# Tuning an antibody against a PAN2 N-terminal domain

The target is a Mucorales protein containing the N-terminal domain of PAN2, the catalytic subunit of the PAN2-PAN3 deadenylation complex.

Target sequence: MESAWTEVQQICDTNPNKVSPVSALCWDPYHELLWVGNDTGRVCSYYGKGLQKYTSFKAHVDQQIRQIRVTERGVISLSPKSVQMRDRQGLVRWNIR

Starting antibody Fv: VH: EVQLVESGGGLVKPGGSLRLSCAASGFDFDYYVSHWVRQAPGKGLEWVSSIREDGEDIYYADSVKGRFTISRDNSGNSLFLQMNSLRVEDTAVYYCARQGYPGVGFGEGKYTFNWGQGTLVTVSS VL: QSVLTQTPSASGTPGQRVTISCSGSRSNLGISDVYWFQQFPGAAPQLLIYRNKDRASGVPARFSGSKSDTSASLAISGLRSEDEAHYYCAAWDVGSQENVFGGGTKVTVL

Predicted structure:
């Protein structure tokens, strides 16, 4: 198990007593953010070298985040059941499927 | 028509408790982030607390952490603020607000940030 | 003391341009979008500008916003008597994990 994956898993957890595996990563060059998705459908973002938490939201309830893609207008996350775009503050812009 | 109606304000002694409610209508409440923002008489706006649309992520101002609890009931279209251990400096008009893109259910709409009329909380001996 | 710093007042005559400044830090305006709210006396605030420069529905084009580095600005061109109000900037602060407001600017139409 790679140590880098362990560090990213610890960053994306909202409960320090529960660890959900990281399932997607995407760098955001527009705002210097690292976007992280986990197996339970949570998406988090982290700013700068210190990985300071910026936003966190439950994007796809109890569904693995398969992919994250960044656009100028926001962040797209993909799960087995849906595709969703939110702005960088986590407000839903659209949802498909 | 979009409406946010606060209630539950009143006069309370320091150390007391009060529960504010905000009734939402005219939109799908469970698609929006909700906020409490307060304004002391003659002063500016101060953010109090926020809760994401599904209730999973909650944020508090340092000045109220441990004393105030935000919650939402999406089936009842309601936002709440439980205020305990009230202090004189908590005296303010308390507004509820919603933030989001009010599309048709799950789609993108125009960005909004709407406010209720406010409810006055007075903390005084 | 407000985390975001606004000048307390600004004034102009009808038809003039008035500019309101909002100053913050890297942890708020440096990374987060600014929002602007308008508040008339005795009324609840209303959204004016979101995402630095985008006008809310129904807001006239004479209102414009901008943000550079850790500062934001709201400009009112063609000032009208109905623009007399308090104006507040706001942003998310990543350091404190809070929304922060400016202290407000009272715009007076002479």
């Amino acid at each position: 198990m790679e140590s880098a994956w362990t560090e990213v898993q610890q960053i994306c957890d909202t409960n320090p007593n529960k660890v959900s595996p990281v399932s997607a990563l995407c760098w955001d060059p527009y705002h210097e953010l690292l976007w992280v998705g986990n197996d339970t459908g949570r998406v988090c973002s982290y700013y700068g070298k210190g990985l300071q938490k910026y936003t966190s939201f439950k994007a796809h309830v109890d569904q693995q985040i398969r992919q994250i893609r960044v656009t100028e207008r926001g962040v797209i996350s993909l799960s087995p059941k849906s595709v969703q775009m939110r702005d960088r503050q986590g407000l839903v812009r659209w949802n498909i499927r | 028509e979009v409406q946010l109606v606060e209630s539950g304000g009143g006069l309370v002694k320091p150390g007391g408790s009060l529960r504010l409610s905000c009734a939402a209508s005219g939109f799908d409440f469970d698609y929006y982030v909700s906020h409490w923002v307060r304004q002391a008489p003659g002063k500016g706006l101060e953010w109090v607390s926020s809760i994401r649309e599904d209730g999973e992520d909650i944020y508090y101002a340092d000045s109220v952490k441990g004393r105030f609890t935000i919650s939402r009931d999406n089936s009842g279209n309601s936002l709440f603020l439980q205020m305990n251990s009230l202090r004189v400096e908590d005296t303010a008009v308390y507004y509820c607000a919603r933030q989001g893109y009010p599309g048709v259910g799950f789609g993108e709409g125009k960005y909004t940030f709407n406010w209720g009329q406010g409810t006055l909380v007075t903390v005084s001996s | 003391q407000s985390v975001l710093t606004q000048t307390p007042s600004a004034s102009g005559t009808p038809g003039q341009r008035v500019t309101i400044s909002c100053s913050g830090s890297r942890s708020n305006l440096g990374i987060s979008d600014v929002y602007w709210f308008q508040q008339f006396p005795g009324a609840a605030p209303q959204l004016l500008i979101y995402r630095n420069k985008d006008r809310a529905s129904g807001v006239p084009a004479r209102f414009s916003g901008s943000k550079s580095d850790t500062s934001a600005s709201l400009a009112i061109s063609g000032l009208r008597s109905e623009d007399e109000a308090h104006y507040y900037c706001a942003a998310w602060d990543v350091g404190s994990q809070e929304n922060v407001f400016g202290g407000g600017t009272k715009v007076t139409v002479l």

The site offers an aromatic patch, Y47 and Y54, to the light chain (VL). The heavy chain (VH) surrounds loop residue L91 and meets R42, R86 and R93. Antibody residues carry VH or VL, unprefixed residues are the target's, and numbering is sequential along each chain.

All structures and binding outcomes here are computational estimates, not measurements.

## Candidate 1

Q: What do VH R52M in CDR-H2 and VH G103L in CDR-H3 do?

A: The pair ranks better and becomes the current lead. Methionine gives up arginine's hydrogen bonds to the S56 and Q89 backbones, but rests against G90 and plausibly relieves repulsion from R86. The leucine only grazes V92, R93 and W94.

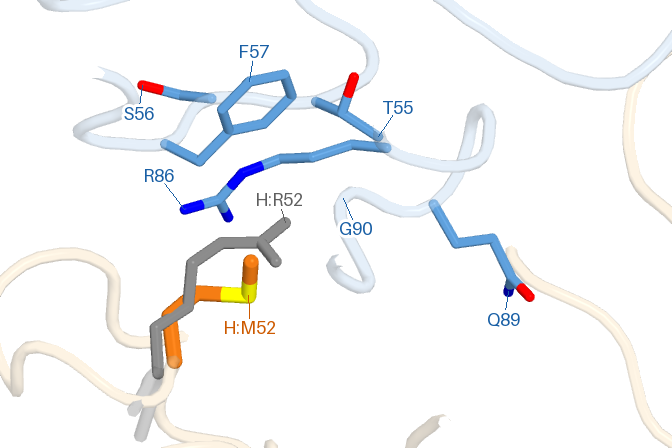
VH R52M near S56, R86 and G90, with the old side chain gray, the new orange and target residues blue. These views use one predicted model apiece and draw its polar contacts as dashes; the text goes by what most predictions agree on, which may be fewer bonds.

## Candidate 2

Q: How do VH D57F and VH Y101V fare?

A: Predicted binding is far weaker. Phenylalanine finds new packing but forfeits the R42 salt bridge. Valine keeps L91 while losing tyrosine's contacts with D87 and R93, and the pose shifts.

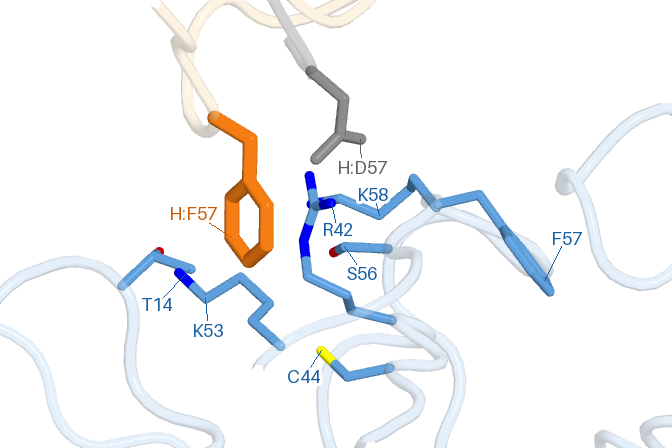
VH D57F with target T14, R42, K53 and S56.

## Candidate 3

Q: What about VH M52G with VL I31L?

A: This ranks worse. Glycine has no side chain to lay against G90. In CDR-L1, leucine retains isoleucine's packing with Y47 but not with L33 or Y54, suggesting that shape matters alongside hydrophobicity.

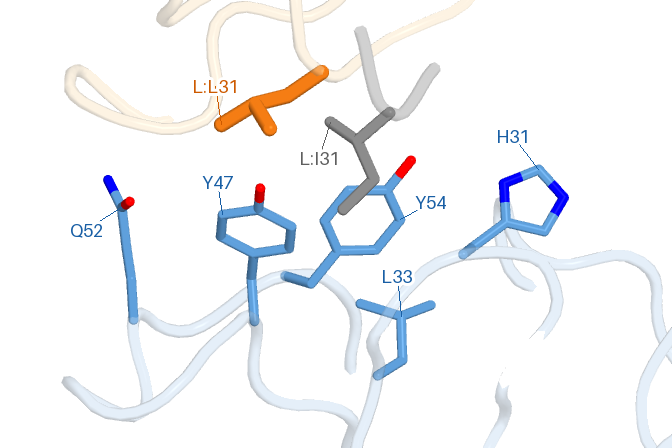
VL I31L beside target L33, Y47 and Y54.

## Candidate 4

Q: What follows from VH D57L and VH G107P?

A: They are predicted to diminish binding. Leucine still touches S56 but cannot hydrogen-bond to it or pair with R42. Proline loses glycine's faint contact with R93.

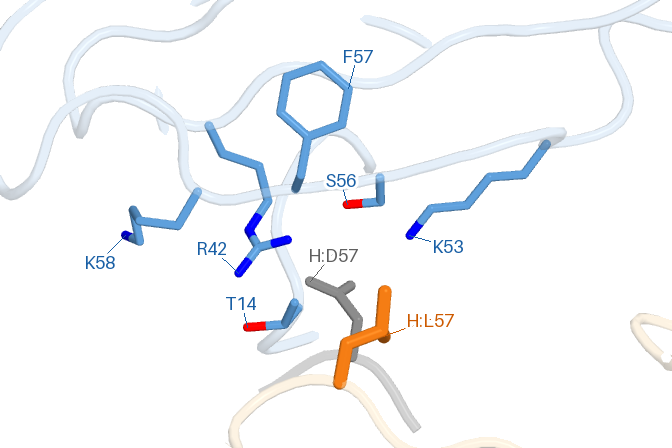
VH D57L near target R42 and S56.

## Candidate 5

Q: How do VH E53D, VH V104P and VL V94A compare?

A: This candidate is expected to be a stronger binder and becomes the current lead. The shorter aspartate keeps the R86 salt bridge. Alanine releases Q52 but stays against Y47 and Y54, while its CDR-L3 neighbours VL W92 and VL Q97 gain contacts. Proline makes no steady contact, though it may stiffen CDR-H3. No single mutation can take the credit.

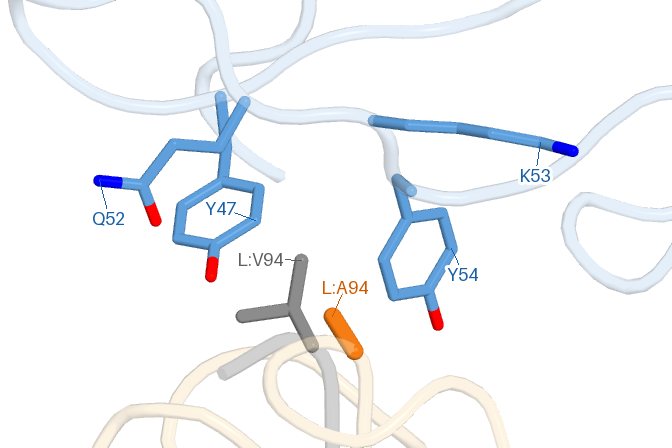
VL V94A with target Y47, Q52 and Y54.

## Candidate 6

Q: What happens with VH Y31D and VH F106S?

A: Predicted binding is about the same, so the current lead stays. Tyrosine's light touch on V92 and phenylalanine's packing against W94 and I96 disappear, suggesting they are dispensable.

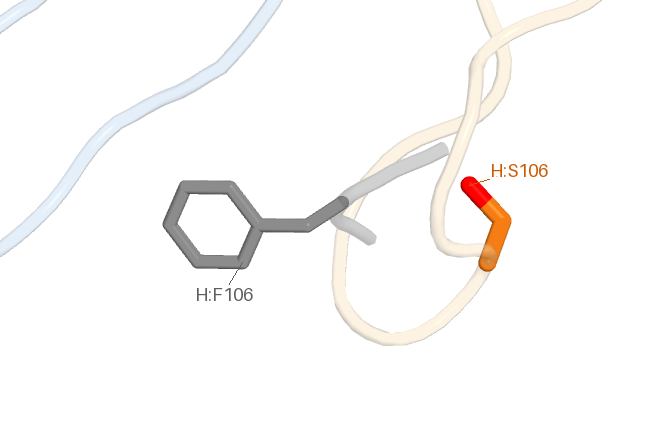
VH F106S, with the old binder overlaid on the new pose.

## Candidate 7

Q: And VH Q99F, VH Y101R and VL A94V?

A: The trio ranks far worse. Both VH positions lose their packing against L91, and in the shifted pose the arginine lies near R86, where repulsion is likely. Valine keeps alanine's contacts.

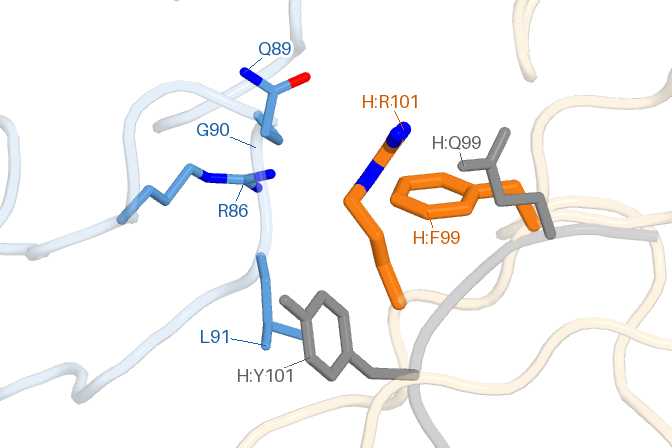
VH Y101R and VH Q99F near target R86, Q89 and L91, with the old binder overlaid on the new pose.

## Candidate 8

Q: What do VH G105W and VL I31K change?

A: A much weaker binder is expected. Lysine hydrogen-bonds to the backbone of target H31, but stops packing against Y54 and brings charge to a hydrophobic patch. Tryptophan finds no steady partner where glycine brushed R93 and W94.

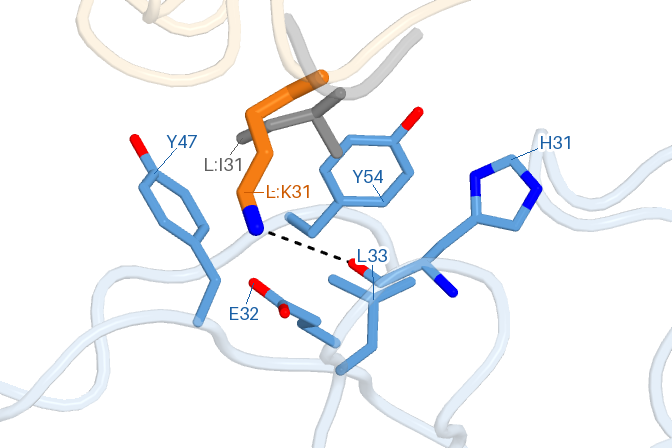
VL I31K beside target H31, Y47 and Y54.

## Candidate 9

Q: Where do VH D57T, VH Y101M and VL S32P land?

A: They rank far worse. Threonine reduces the R42 salt bridge to a hydrogen bond, and methionine keeps R93 but loses D87 and L91. Proline touches Y54 without serine's hydrogen bond.

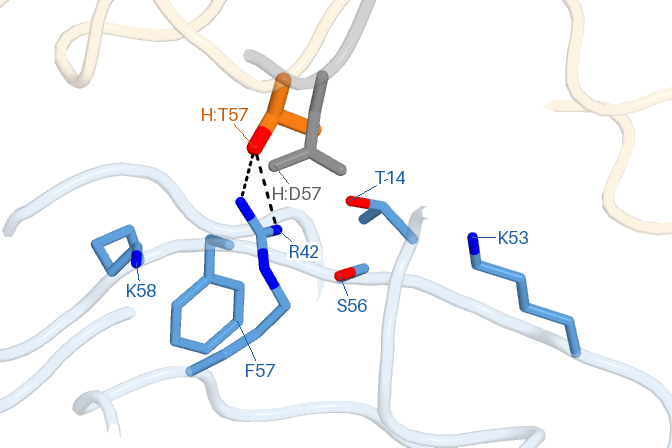
VH D57T with target R42 and S56.

## Candidate 10

Q: How about VH D53N with VH F106Y?

A: Predicted binding is much weaker, and the pose is different. Neutral asparagine trades the R86 salt bridge for a hydrogen bond to the S56 backbone, perhaps removing an anchor. The aromatic ring leaves W94 and I96 and merely skims D87 and Q89.

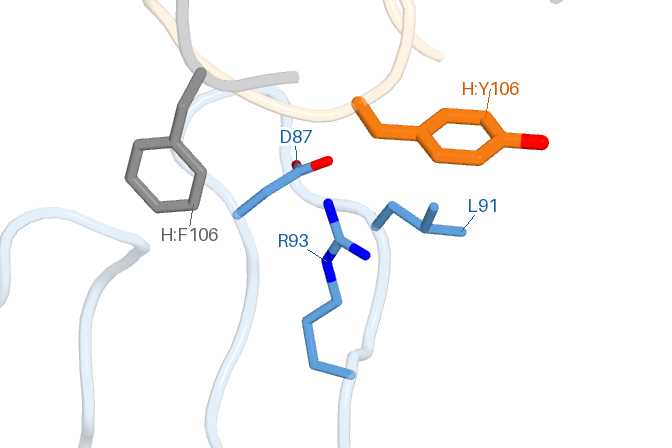
VH F106Y near target D87, L91 and R93, with the old binder overlaid on the new pose.

## Candidate 11

Q: What comes of VH Y101G, VL I31V and VL Y35E?

A: They are predicted to diminish binding sharply. Glycine abandons D87, L91 and R93, and glutamate loses tyrosine's hydrogen bond to Q89. Valine preserves contact with the aromatic patch, making it a less likely cause.

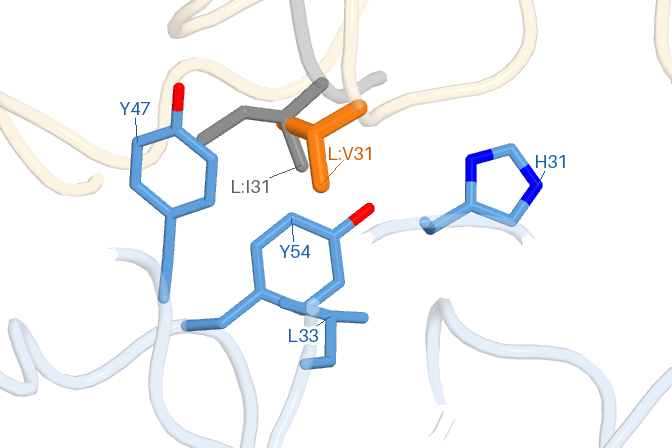
VL I31V among target H31, L33, Y47 and Y54.

## Candidate 12

Q: What is the effect of VH K110T and VL G95N?

A: The ranking is essentially unchanged, and neither is kept. VH position 110 has no steady target contact either way. Asparagine adds a hydrogen bond to Y47, while VH Y101 loses its packing against D87.

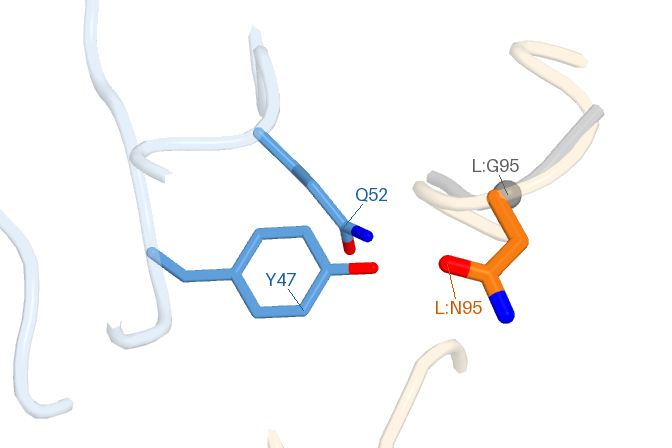
VL G95N near target Y47 and Q52.

## Candidate 13

Q: How do VL S32T and VL D33G perform?

A: They rank far worse. Threonine keeps a hydroxyl, yet only leans on Y54 where serine hydrogen-bonded to it. Glycine drops a marginal contact with target H31 and may loosen CDR-L1. Other VL contacts also vanish.

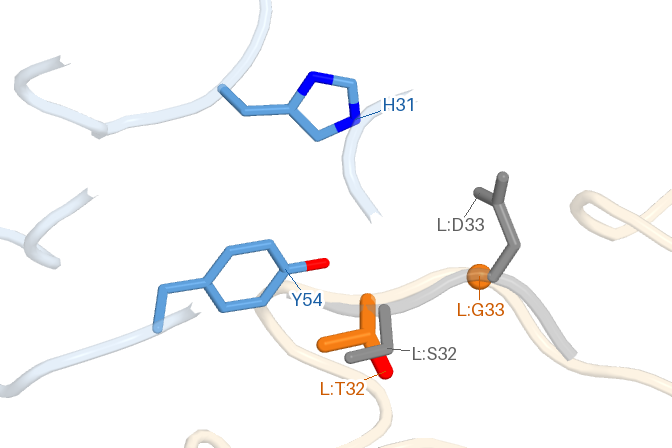
VL S32T and VL D33G with target H31 and Y54.

## Candidate 14

Q: What about VH Y101L, VL I31Q and VL Y35R?

A: Predicted binding is far weaker. The original residues engaged the L91 loop and the aromatic patch. No reliable pose emerges, so the new contacts are unknown.

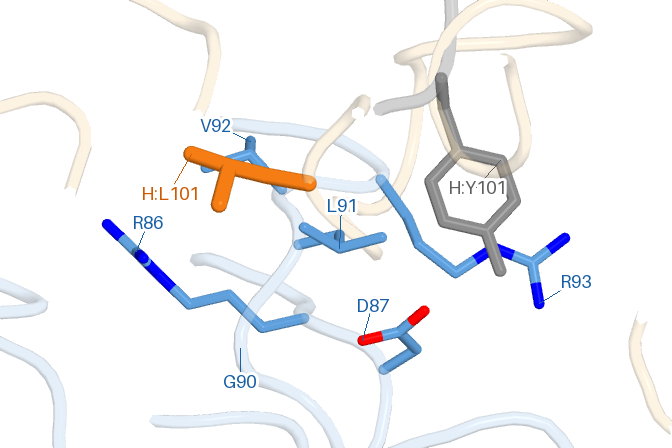
VH Y101L overlaid on the earlier design's pose, near target D87, L91 and R93.

## Candidate 15

Q: How does VH Y111N combine with VL I31S?

A: The result is expected to be a much weaker binder. Smaller polar residues replace those that covered L91, Y47 and Y54. Lost packing is a plausible cause, but the pose is too uncertain to tell.

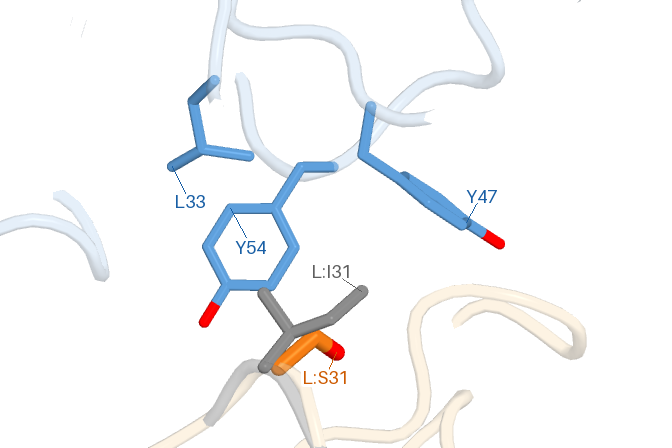
VL I31S overlaid on the earlier design's pose, near target L33, Y47 and Y54.

## Candidate 16

Q: What happens with VH Q99S and VL R51E?

A: They are predicted to boost binding, and this becomes the current lead. In CDR-L2, arginine faced the like-charged R93, whereas glutamate forms a salt bridge with it, despite sitting near acidic D87. VH Y101 also gains a hydrogen bond to R93. Serine touches L91 less than glutamine did, so the charge reversal is a tempting explanation, though it is not tested alone.

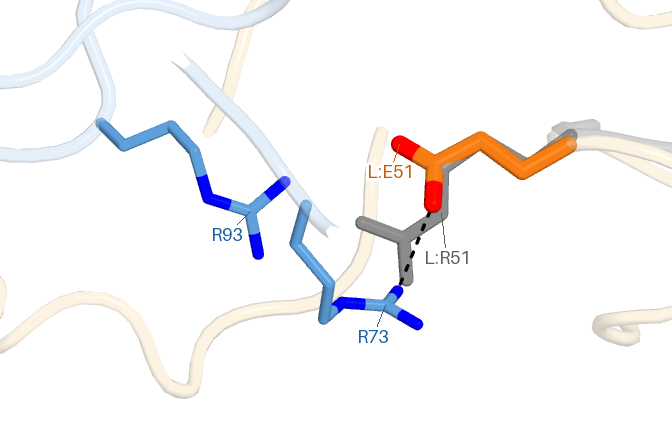
VL R51E with target R73 and R93.

## Candidate 17

Q: What do VH S99M, VH G105W and VL R26T do?

A: They rank worse. Methionine restores packing against L91, tryptophan grazes N95 instead of R93 and W94, and VL position 26 has no steady contact before or after. These contacts do not explain the drop.

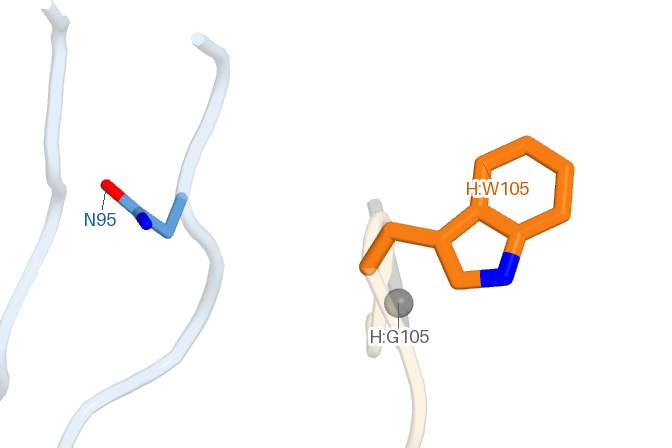
VH G105W near target N95, with the old binder overlaid on the new pose.

## The resulting design

Candidate 16 is the best overall and ranks far better than the start, with a confidently predicted interface. It carries VH R52M, VH E53D, VH Q99S, VH G103L, VH V104P, VL R51E and VL V94A.

Final sequence: VH: EVQLVESGGGLVKPGGSLRLSCAASGFDFDYYVSHWVRQAPGKGLEWVSSIMDDGEDIYYADSVKGRFTISRDNSGNSLFLQMNSLRVEDTAVYYCARSGYPLPGFGEGKYTFNWGQGTLVTVSS VL: QSVLTQTPSASGTPGQRVTISCSGSRSNLGISDVYWFQQFPGAAPQLLIYENKDRASGVPARFSGSKSDTSASLAISGLRSEDEAHYYCAAWDAGSQENVFGGGTKVTVL

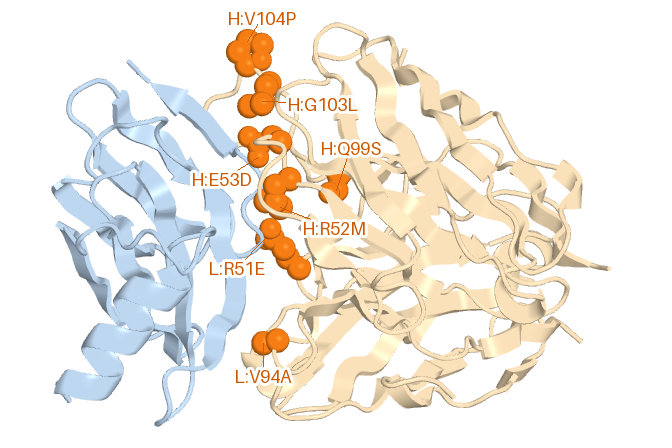
The final complex, with the target pale blue, the binder pale orange and mutated side chains as orange spheres.

## What this target wants

The predictions favor acids facing the target's arginines: VH D53 at R86, VH E56 and VH D57 at R42, and VL E51 at R93. Around L91 they favor packing from VH V33, VH Y111 and VH Y101, whose tyrosine also hydrogen-bonds to D87 and R93. The aromatic patch appears to suit hydrophobic VL I31 and VL W92, compact VL A94, and a hydrogen bond from VL S32.

Since the mutations come in groups, these preferences are inferences. Still, the predictions argue against neutralizing VH D53 or VH D57, replacing VH Y101, making VL I31 polar, or placing positive charge beside R86 or R93.